Interviewer: The target is the uncharacterized protein C338.12 from Schizosaccharomyces pombe, or possibly one domain of it.

Its sequence is: MSQKSYIVQLKDSVDPASMDKIKSDLEASGAKIGHTYDTVFKGFSVSLPENAVDALSAHPEIQHFEPDQEMHTMKKD

The starting antibody Fv, numbered sequentially along each chain, is: VH: QVQLVQSGAEVKKPGASVKVSCKAFGYSFLFAFMHWVRQAPGQGLEWVGWILALFDLTRYAQKFQGRVTMTRDTSISTAYMELSRLRSDDTAVYYCARSRRIHHPFGPSWGQGTMVTVSS VL: DIQMTQSPSSVSASVGDRVTIACQASQYIGNYLNWYQQRPGKAPQLLIYAADSLQSGVPSRFSGSGSGTDFTLTINSLQPEDFATYYCQQGNYEPTTFGGGTKLEIK

Structure prediction before any mutation:
Amino acid sequence: MSQKSYIVQLKDSVDPASMDKIKSDLEASGAKIGHTYDTVFKGFSVSLPENAVDALSAHPEIQHFEPDQEMHTMKKD
Amino acid sequence: QVQLVQSGAEVKKPGASVKVSCKAFGYSFLFAFMHWVRQAPGQGLEWVGWILALFDLTRYAQKFQGRVTMTRDTSISTAYMELSRLRSDDTAVYYCARSRRIHHPFGPSWGQGTMVTVSS
Amino acid sequence: DIQMTQSPSSVSASVGDRVTIACQASQYIGNYLNWYQQRPGKAPQLLIYAADSLQSGVPSRFSGSGSGTDFTLTINSLQPEDFATYYCQQGNYEPTTFGGGTKLEIK
């Protein structure tokens, strides 16, 4: 199962507990959380299998997401 | 191949609740949308709502809001639909069906259906 | 909500006939239109998705056409196993909605 990296932007109004829950739910699914952003926008980077990316669009706190072009799952070990 | 296996038929009195289960066999339980659709005898198909197991997110059709609760148990890949304050016009076959995305078709397979009969 | 109007509500035809079933959306839905077959006593099964794409394993006598608001399911050379009810469904807007169904009876 190939994985791809995404940058996920959350709503500016998201609280830390909600962000932590989103990350925890993703980690429980086998995703790998990378960096957390809180300076320019609230969000994080995440590696997901391709069949999981559509589920991101369903979460009400996720404002936007896009591929992280600097990362490719086939280049990992 | 994903297969969906539902719990058995239920007979209920008006005012009671019913909880129908749908067990998924396959790798996409967390990432796919599980829809519930009902069909009254001799009638068409009516969407009830969906649950996304990954985030425990639900959406319900407006007419069921306040009476339906969808849950899941990820450890056994099972989704549940509970309908409360049953009335005779809730008598129907209740199907589960999955979609990969909200805009995608349901299936390819649906659950076999669960007949819920509400009679006084 | 988007109303899906399906016509006719029933049709009687002979083996070998060509049958067309219409489905009209109350507003533009692009090509997010699916067709399902439901045989008596069975769950629905996907036939056509994205208006005109044939689901794997579905016989080529089935075809779909249309876009926007007007859609058609065509069954060429009707077979006895095609006795069923057919539903269209729009998947573009929530709540997803189904047509009222077309019951196909083989004379």

Where does it sit?

Designer: On a largely helical surface, around target Leu26, Ser29 and the stretch from Pro49 to Pro60. Structures and outcomes alike are computed, with no affinity measurements behind them. Antibody residues carry a VH or VL label; all others are the target's.

Interviewer: What does VH p.Phe31Thr/p.Phe33Ile/p.Phe55Leu do?

Designer: VH Phe31 touches Ser29, Pro49, Asn51 and Ala52; VH Phe33 meets Ala58; VH Phe55 covers Asp25, Leu26, Leu56 and His59. The mutant is a large predicted loss, with no reliable placement. Smaller side chains probably cannot replace the rings' broad packing. The parent sequence, meaning the best so far, stays unchanged.

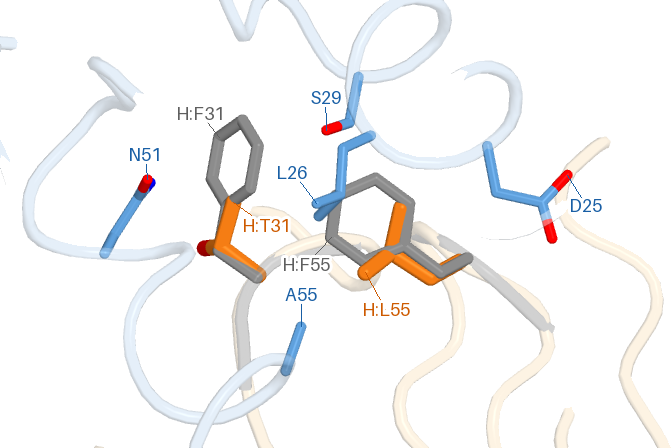
VH p.Phe31Thr/p.Phe55Leu near target Asp25, Leu26 and Ser29, with the parent overlaid on the new pose, old side chains gray, new ones orange and target residues blue. Here and below, any dashes link polar atoms that lie close in one sampled model; the description keeps to bonds found in a majority of the models.

Interviewer: And VH p.Phe33Gly/p.Leu57Asn?

Designer: Both original residues touch Ala58, and VH Leu57 also reaches His59 and Pro60. This is expected to reduce affinity sharply. The pose becomes uncertain, perhaps because glycine and polar asparagine leave that patch without nonpolar cover.

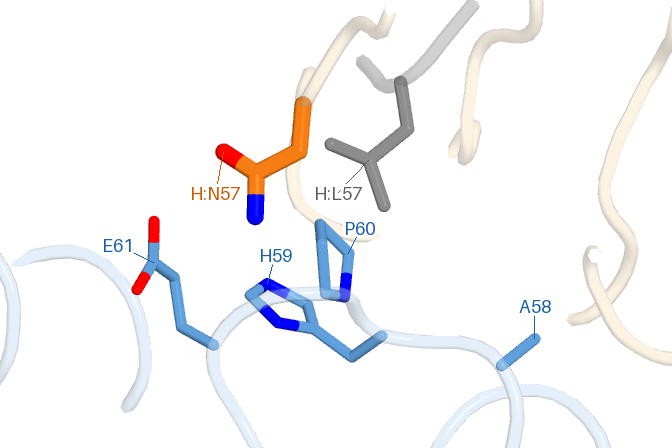
VH p.Leu57Asn beside target Ala58, His59 and Pro60.

Interviewer: What about VH p.Met34Ile/p.Leu57Ile/p.Arg101Lys?

Designer: VH Met34 has no steady contact, VH Leu57 spans Ala58 to Pro60, and VH Arg101 forms a salt bridge with Asp54. Predicted affinity is about level, so the parent sequence stays. VH Ile57 touches His59 and VH Lys101 keeps the bridge, suggesting that similar chemistry suffices.

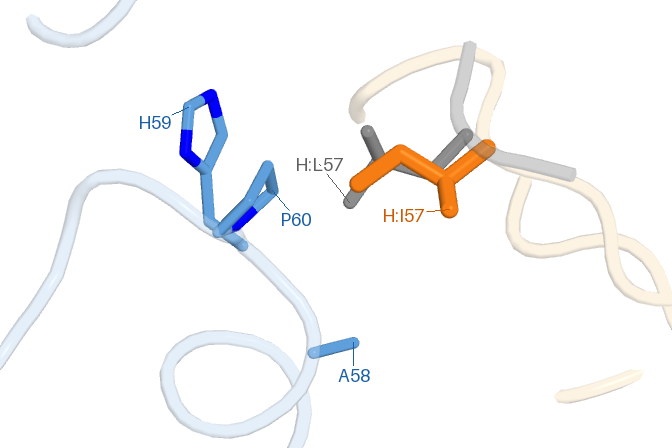
VH p.Leu57Ile with target Ala58, His59 and Pro60.

Interviewer: How does VH p.Trp50Leu/p.Leu52Ser/p.Arg100Asn fare?

Designer: VH Trp50 grazes Ala58, VH Leu52 rests on Ala55, and VH Arg100 brushes Asn51 and Asp54. A large predicted loss follows, without a dependable pose. Removing nonpolar bulk may undermine packing against the target helix, though no single change is isolated.

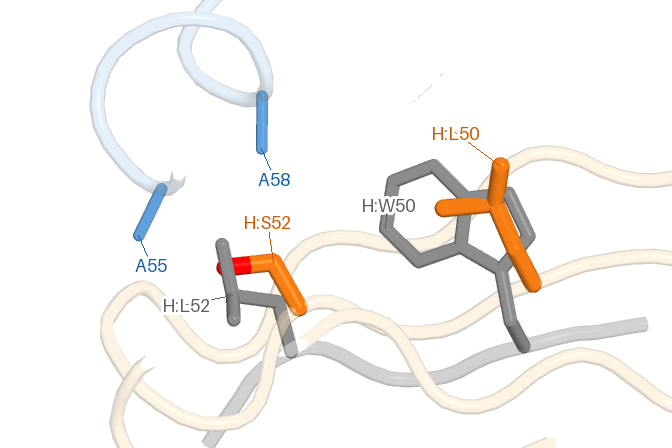
VH p.Trp50Leu/p.Leu52Ser near target Ala55 and Ala58.

Interviewer: And VH p.Arg100Leu with VL p.Ser53Asn?

Designer: VH Arg100 skims Asn51 and Asp54, while VL Ser53 has no steady contact. This is a predicted gain and becomes the parent sequence. Neither replacement adds contacts, but VH Phe33 picks up Asp54 and Ala55, and VH Phe31 trades Asn51 for Ala55. The benefit may be indirect, through better seating of those rings.

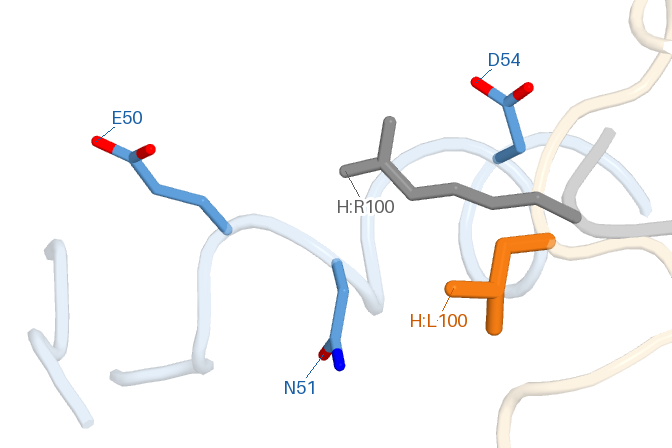
VH p.Arg100Leu beside target Glu50, Asn51 and Asp54.

Interviewer: What happens with VH p.Leu30Trp/p.Leu54Ser?

Designer: VH Leu30 lies against Ser29, and VH Leu54 against Leu26. The pair is expected to reduce affinity greatly, leaving the placement unresolved. Tryptophan might crowd its surroundings, or serine might give up useful hydrophobic contact.

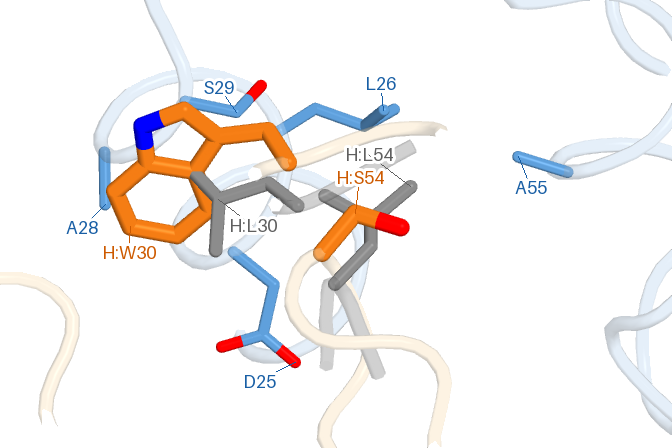
VH p.Leu30Trp/p.Leu54Ser near target Leu26, Ala28 and Ser29.

Interviewer: And VH p.Phe55Arg/p.Ile102Arg?

Designer: VH Phe55 covers the patch around Leu26 and Leu56; VH Ile102 touches Asp54 and hydrogen-bonds to it through its own backbone. The predicted loss is large, and no trustworthy pose emerges. Burying a charge among the target's leucines is plausibly costly.

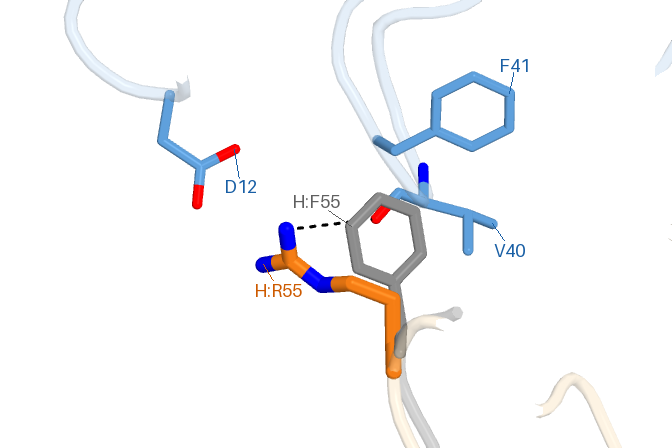
VH p.Phe55Arg with target Asp12, Val40 and Phe41, the parent overlaid on the new pose.

Interviewer: What of VH p.Ser28Asn/p.Arg101Lys?

Designer: VH Ser28 grazes Asn51, and VH Arg101 now simply rests against Asp54. Expected affinity hardly moves, so neither change is kept. VH Asn28 finds no steady partner, while VH Lys101 forms a salt bridge with Asp54, possibly offset by lost packing from VH Phe31 and VH Phe33.

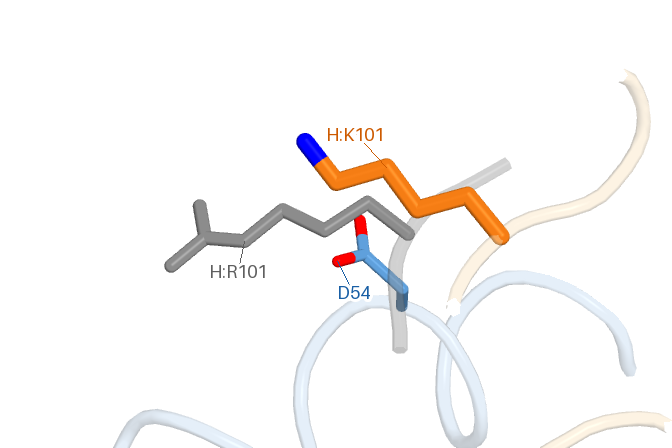
VH p.Arg101Lys beside target Asp54.

Interviewer: How about VH p.Phe31Ile/p.Phe33Ile/p.Leu100Lys?

Designer: VH Phe31 contacts Ser29, Leu48, Pro49, Ala52 and Ala55; VH Phe33 covers Asp54, Ala55 and Ala58; VH Leu100 brushes Asn51 and Asp54. It is a steep predicted loss with an uncertain pose. Isoleucine is still hydrophobic, so ring shape may matter, although the added charge could contribute.

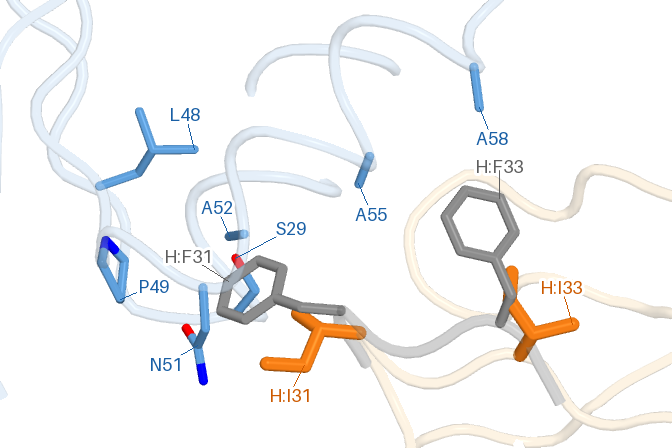
VH p.Phe31Ile/p.Phe33Ile near target Ser29, Pro49, Ala55 and Ala58.

Interviewer: And VH p.Leu54Met/p.Phe55Ile?

Designer: Both original residues touch Leu26, with VH Phe55 also reaching Asp25, Leu56 and His59. The mutant is expected to reduce affinity heavily and cannot be placed reliably. Nonpolar character alone seems insufficient here.

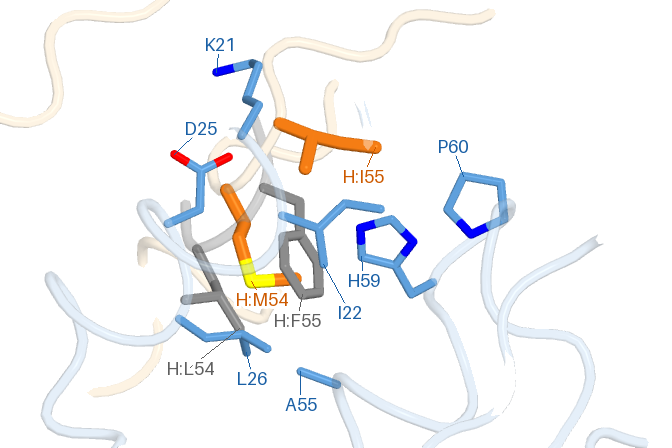
VH p.Leu54Met/p.Phe55Ile with target Asp25, Leu26 and His59.

Interviewer: What does VH p.Leu30Phe/p.Phe31Tyr with VL p.Thr96Tyr do?

Designer: VH Leu30 touches Ser29, VH Phe31 lies among Ser29, Leu48, Pro49, Ala52 and Ala55, and VL Thr96 lacks steady contact. A large predicted gain makes this the parent sequence. VH Phe30 extends to Ala28, while VH Tyr31 keeps the ring's packing and hydrogen-bonds to Ser29's side chain and backbone. VL Tyr96 stays unengaged. Firmer anchoring around Ser29 is the likely reason, though the changes arrive together.

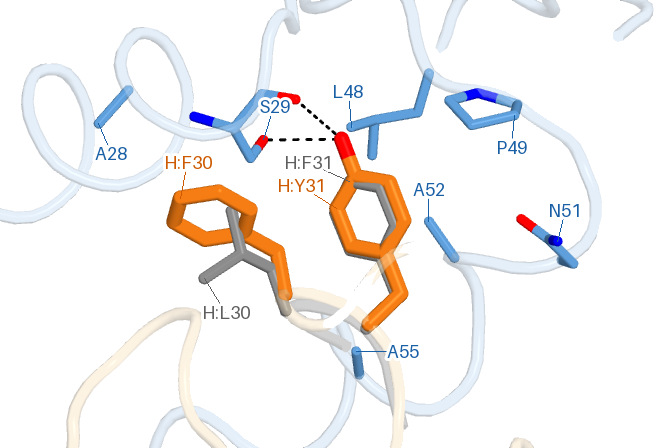
VH p.Leu30Phe/p.Phe31Tyr near target Ala28, Ser29, Pro49 and Ala52.

Interviewer: And VH p.Tyr31Phe/p.Leu100Arg?

Designer: VH Tyr31 hydrogen-bonds to Ser29, and VH Leu100 now leans on Asn51. Restoring the earlier residues is expected to reduce affinity. VH Phe31 keeps the packing without the hydrogen bonds, VH Arg100 hydrogen-bonds to Asn51, and VH Arg101 loses a salt bridge to Asp54. That suggests the tyrosine hydroxyl helps, without isolating it.

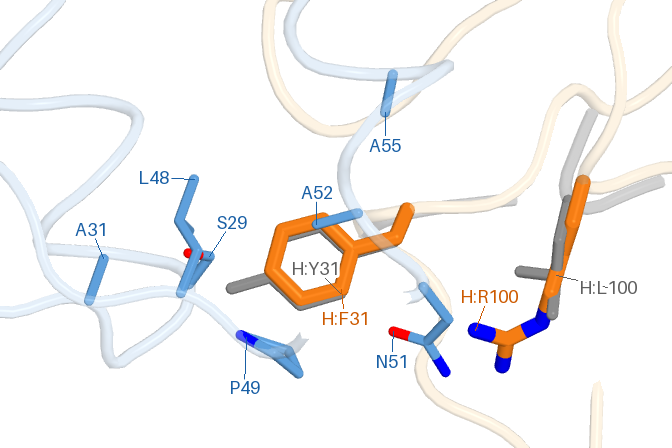
VH p.Tyr31Phe/p.Leu100Arg beside target Ser29, Pro49 and Asn51.

Interviewer: What about VH p.Ser28Asn/p.Arg101Lys with VL p.Asp52Ser?

Designer: VH Ser28 and VL Asp52 have no steady contacts here, while VH Arg101 pairs with Asp54. The predicted gain is slight, and this becomes the parent sequence. VH Asn28 hydrogen-bonds to Ser29's backbone, VH Lys101 only grazes Asp54, and VL Ser52 stays unengaged. The new bond may help, but the same VH pair was neutral earlier, so the surrounding sequence or the VL change probably matters.

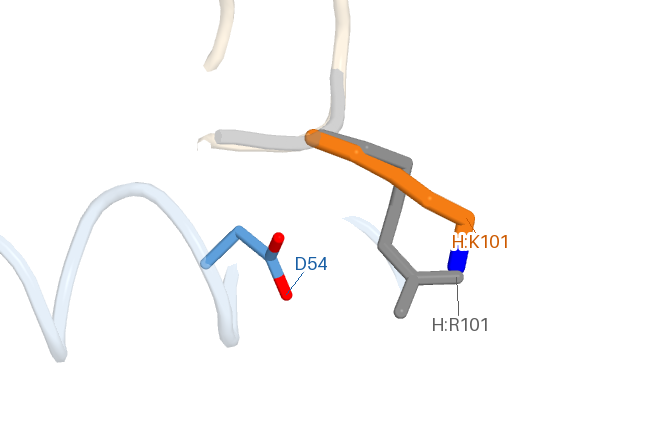
VH p.Arg101Lys with target Asp54.

Interviewer: How does VH p.Phe30Met/p.Tyr31His/p.Phe55Gln compare?

Designer: VH Phe30 covers Ala28 and Ser29, VH Tyr31 bonds to Ser29, and VH Phe55 sits among Ile22, Asp25, Leu26, Leu56 and His59. The result is a large predicted loss with no settled pose, plausibly from weakening aromatic packing on both patches.

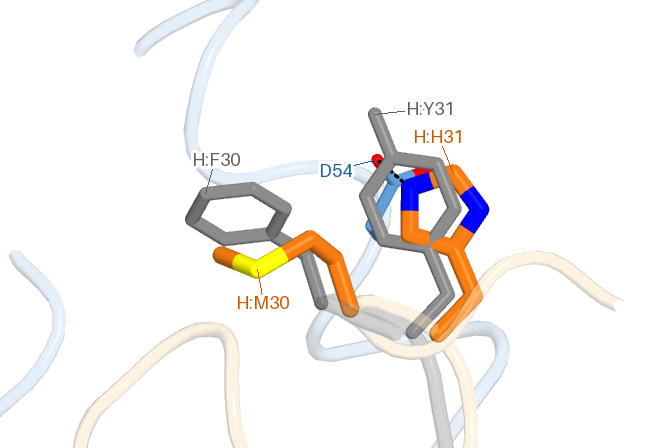
VH p.Phe30Met/p.Tyr31His near target Asp54, the parent overlaid on the new pose.

Interviewer: And VH p.Leu54Met/p.Phe55Trp?

Designer: VH Leu54 touches Leu26 and Ala55, while VH Phe55 covers the patch around Leu26 and Leu56. Predicted affinity is essentially unchanged, and the parent sequence stays. Both replacements keep those contacts, and VH Trp55 adds Ala58 and a hydrogen bond to Ala55's backbone, though contacts slip elsewhere. Since methionine is tolerated here, VH Ile55 looks the likelier cause when methionine earlier accompanied a loss.

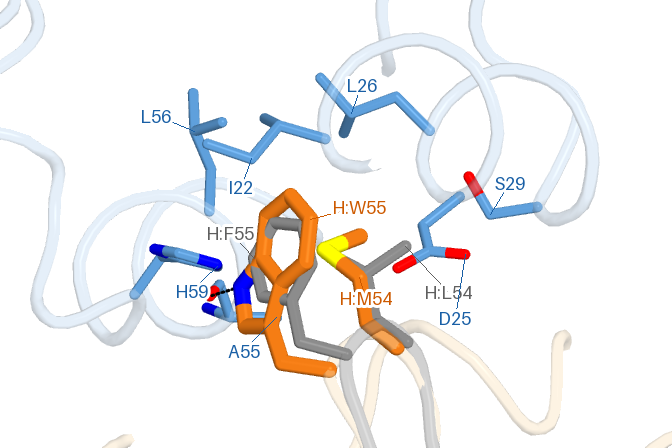
VH p.Leu54Met/p.Phe55Trp among target Ile22, Leu26, Ala55 and His59.

Interviewer: What happens with VH p.Leu57Ile/p.Ile102Pro?

Designer: VH Leu57 touches Ala58 and Pro60; VH Ile102 meets Asp54 and Ala58, with its backbone bonded to Asp54. This is a predicted loss. VH Ile57 shifts to His59, and VH Pro102 makes no steady contact. Proline lacks a backbone amide hydrogen to donate, making it the likelier cause, especially as VH Ile57 appeared in a neutral mutant.

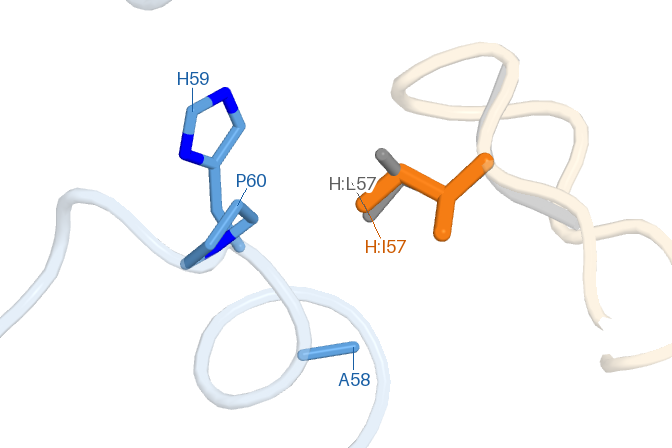
VH p.Leu57Ile beside target Ala58, His59 and Pro60.

Interviewer: And VH p.Phe33Val/p.Phe55Val/p.Lys101Arg?

Designer: VH Phe33 lies over Asp54, Ala55 and Ala58, VH Phe55 covers the Leu26 patch, and VH Lys101 skims Asp54. The changes are expected to reduce affinity severely, leaving the pose in doubt. Valine is probably too short to stand in for the rings.

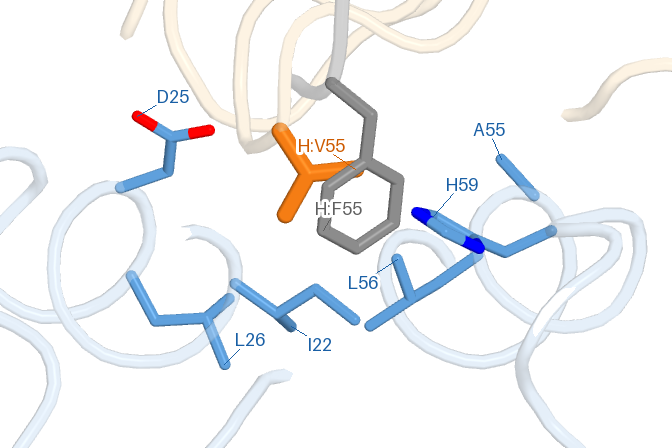
VH p.Phe55Val near target Ile22, Leu26, Leu56 and His59.

Interviewer: What of VH p.Leu52Phe/p.Phe55Ser/p.Lys101His?

Designer: VH Leu52 rests on Ala55, VH Phe55 on the Leu26 patch, and VH Lys101 lightly on Asp54. A large predicted loss comes with an unreliable placement. Serine likely leaves the hydrophobic patch uncovered, and a ring added elsewhere appears not to compensate.

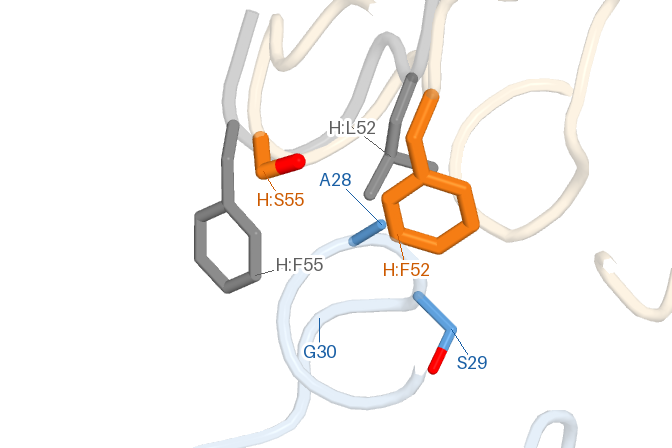
VH p.Leu52Phe/p.Phe55Ser with target Ala28, Ser29 and Gly30, the parent overlaid on the new pose.

Interviewer: How about VH p.Tyr31Thr/p.Leu54Ser/p.His103Asn?

Designer: VH Tyr31 engages Ser29, Pro49 and Ala52, VH Leu54 touches Leu26 and Ala55, and VH His103 grazes Asp54. The predicted loss is large, with no dependable pose. Threonine has a hydroxyl but presumably lacks tyrosine's reach, and serine offers little nonpolar surface.

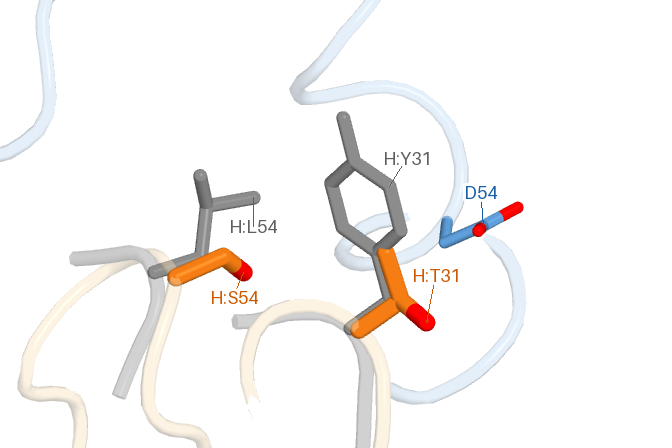
VH p.Tyr31Thr/p.Leu54Ser near target Asp54, the parent overlaid on the new pose.

Interviewer: Where does that leave the parent sequence?

Designer: It is the best overall, carrying VH p.Ser28Asn/p.Leu30Phe/p.Phe31Tyr/p.Arg100Leu/p.Arg101Lys and VL p.Asp52Ser/p.Ser53Asn/p.Thr96Tyr. Together these are expected to enhance affinity greatly over the start, with a confidently modelled interface.

Its sequence is: VH: QVQLVQSGAEVKKPGASVKVSCKAFGYNFFYAFMHWVRQAPGQGLEWVGWILALFDLTRYAQKFQGRVTMTRDTSISTAYMELSRLRSDDTAVYYCARSLKIHHPFGPSWGQGTMVTVSS VL: DIQMTQSPSSVSASVGDRVTIACQASQYIGNYLNWYQQRPGKAPQLLIYAASNLQSGVPSRFSGSGSGTDFTLTINSLQPEDFATYYCQQGNYEPYTFGGGTKLEIK

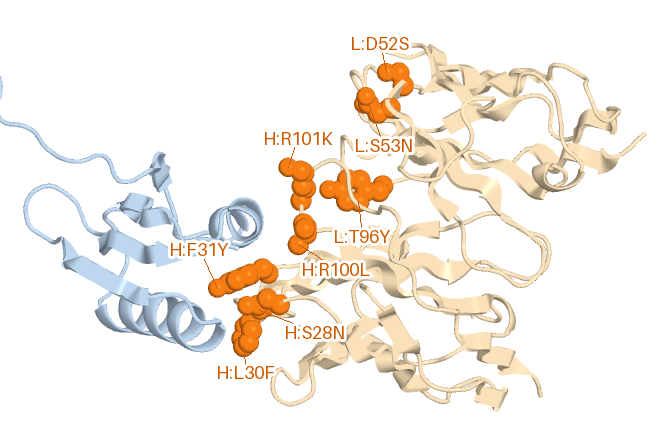
The whole final complex, target pale blue and antibody pale orange, with side chains that differ from the start as orange spheres.

Interviewer: What does this target want from a binder?

Designer: The predictions favor aromatic packing edged with hydrogen bonds, all supplied by VH. In CDR-H1, that means VH Asn28, VH Phe30 and VH Tyr31 around Ser29, and VH Phe33 over Ala55 and Ala58. In CDR-H2, they favor phenylalanine or tryptophan at VH 55 against Ile22, Leu26 and Leu56, flanked by nonpolar side chains at VH 52, VH 54 and VH 57. In CDR-H3, VH Ile102 offers its backbone to Asp54, leucine seems preferable to arginine at VH 100, and either lysine or arginine suits VH 101.

They disfavor small or nonaromatic replacements for the rings at VH 31, VH 33 and VH 55, polar replacements for the CDR-H2 leucines, and proline at VH 102. Because the changes come in groups, each preference remains an inference.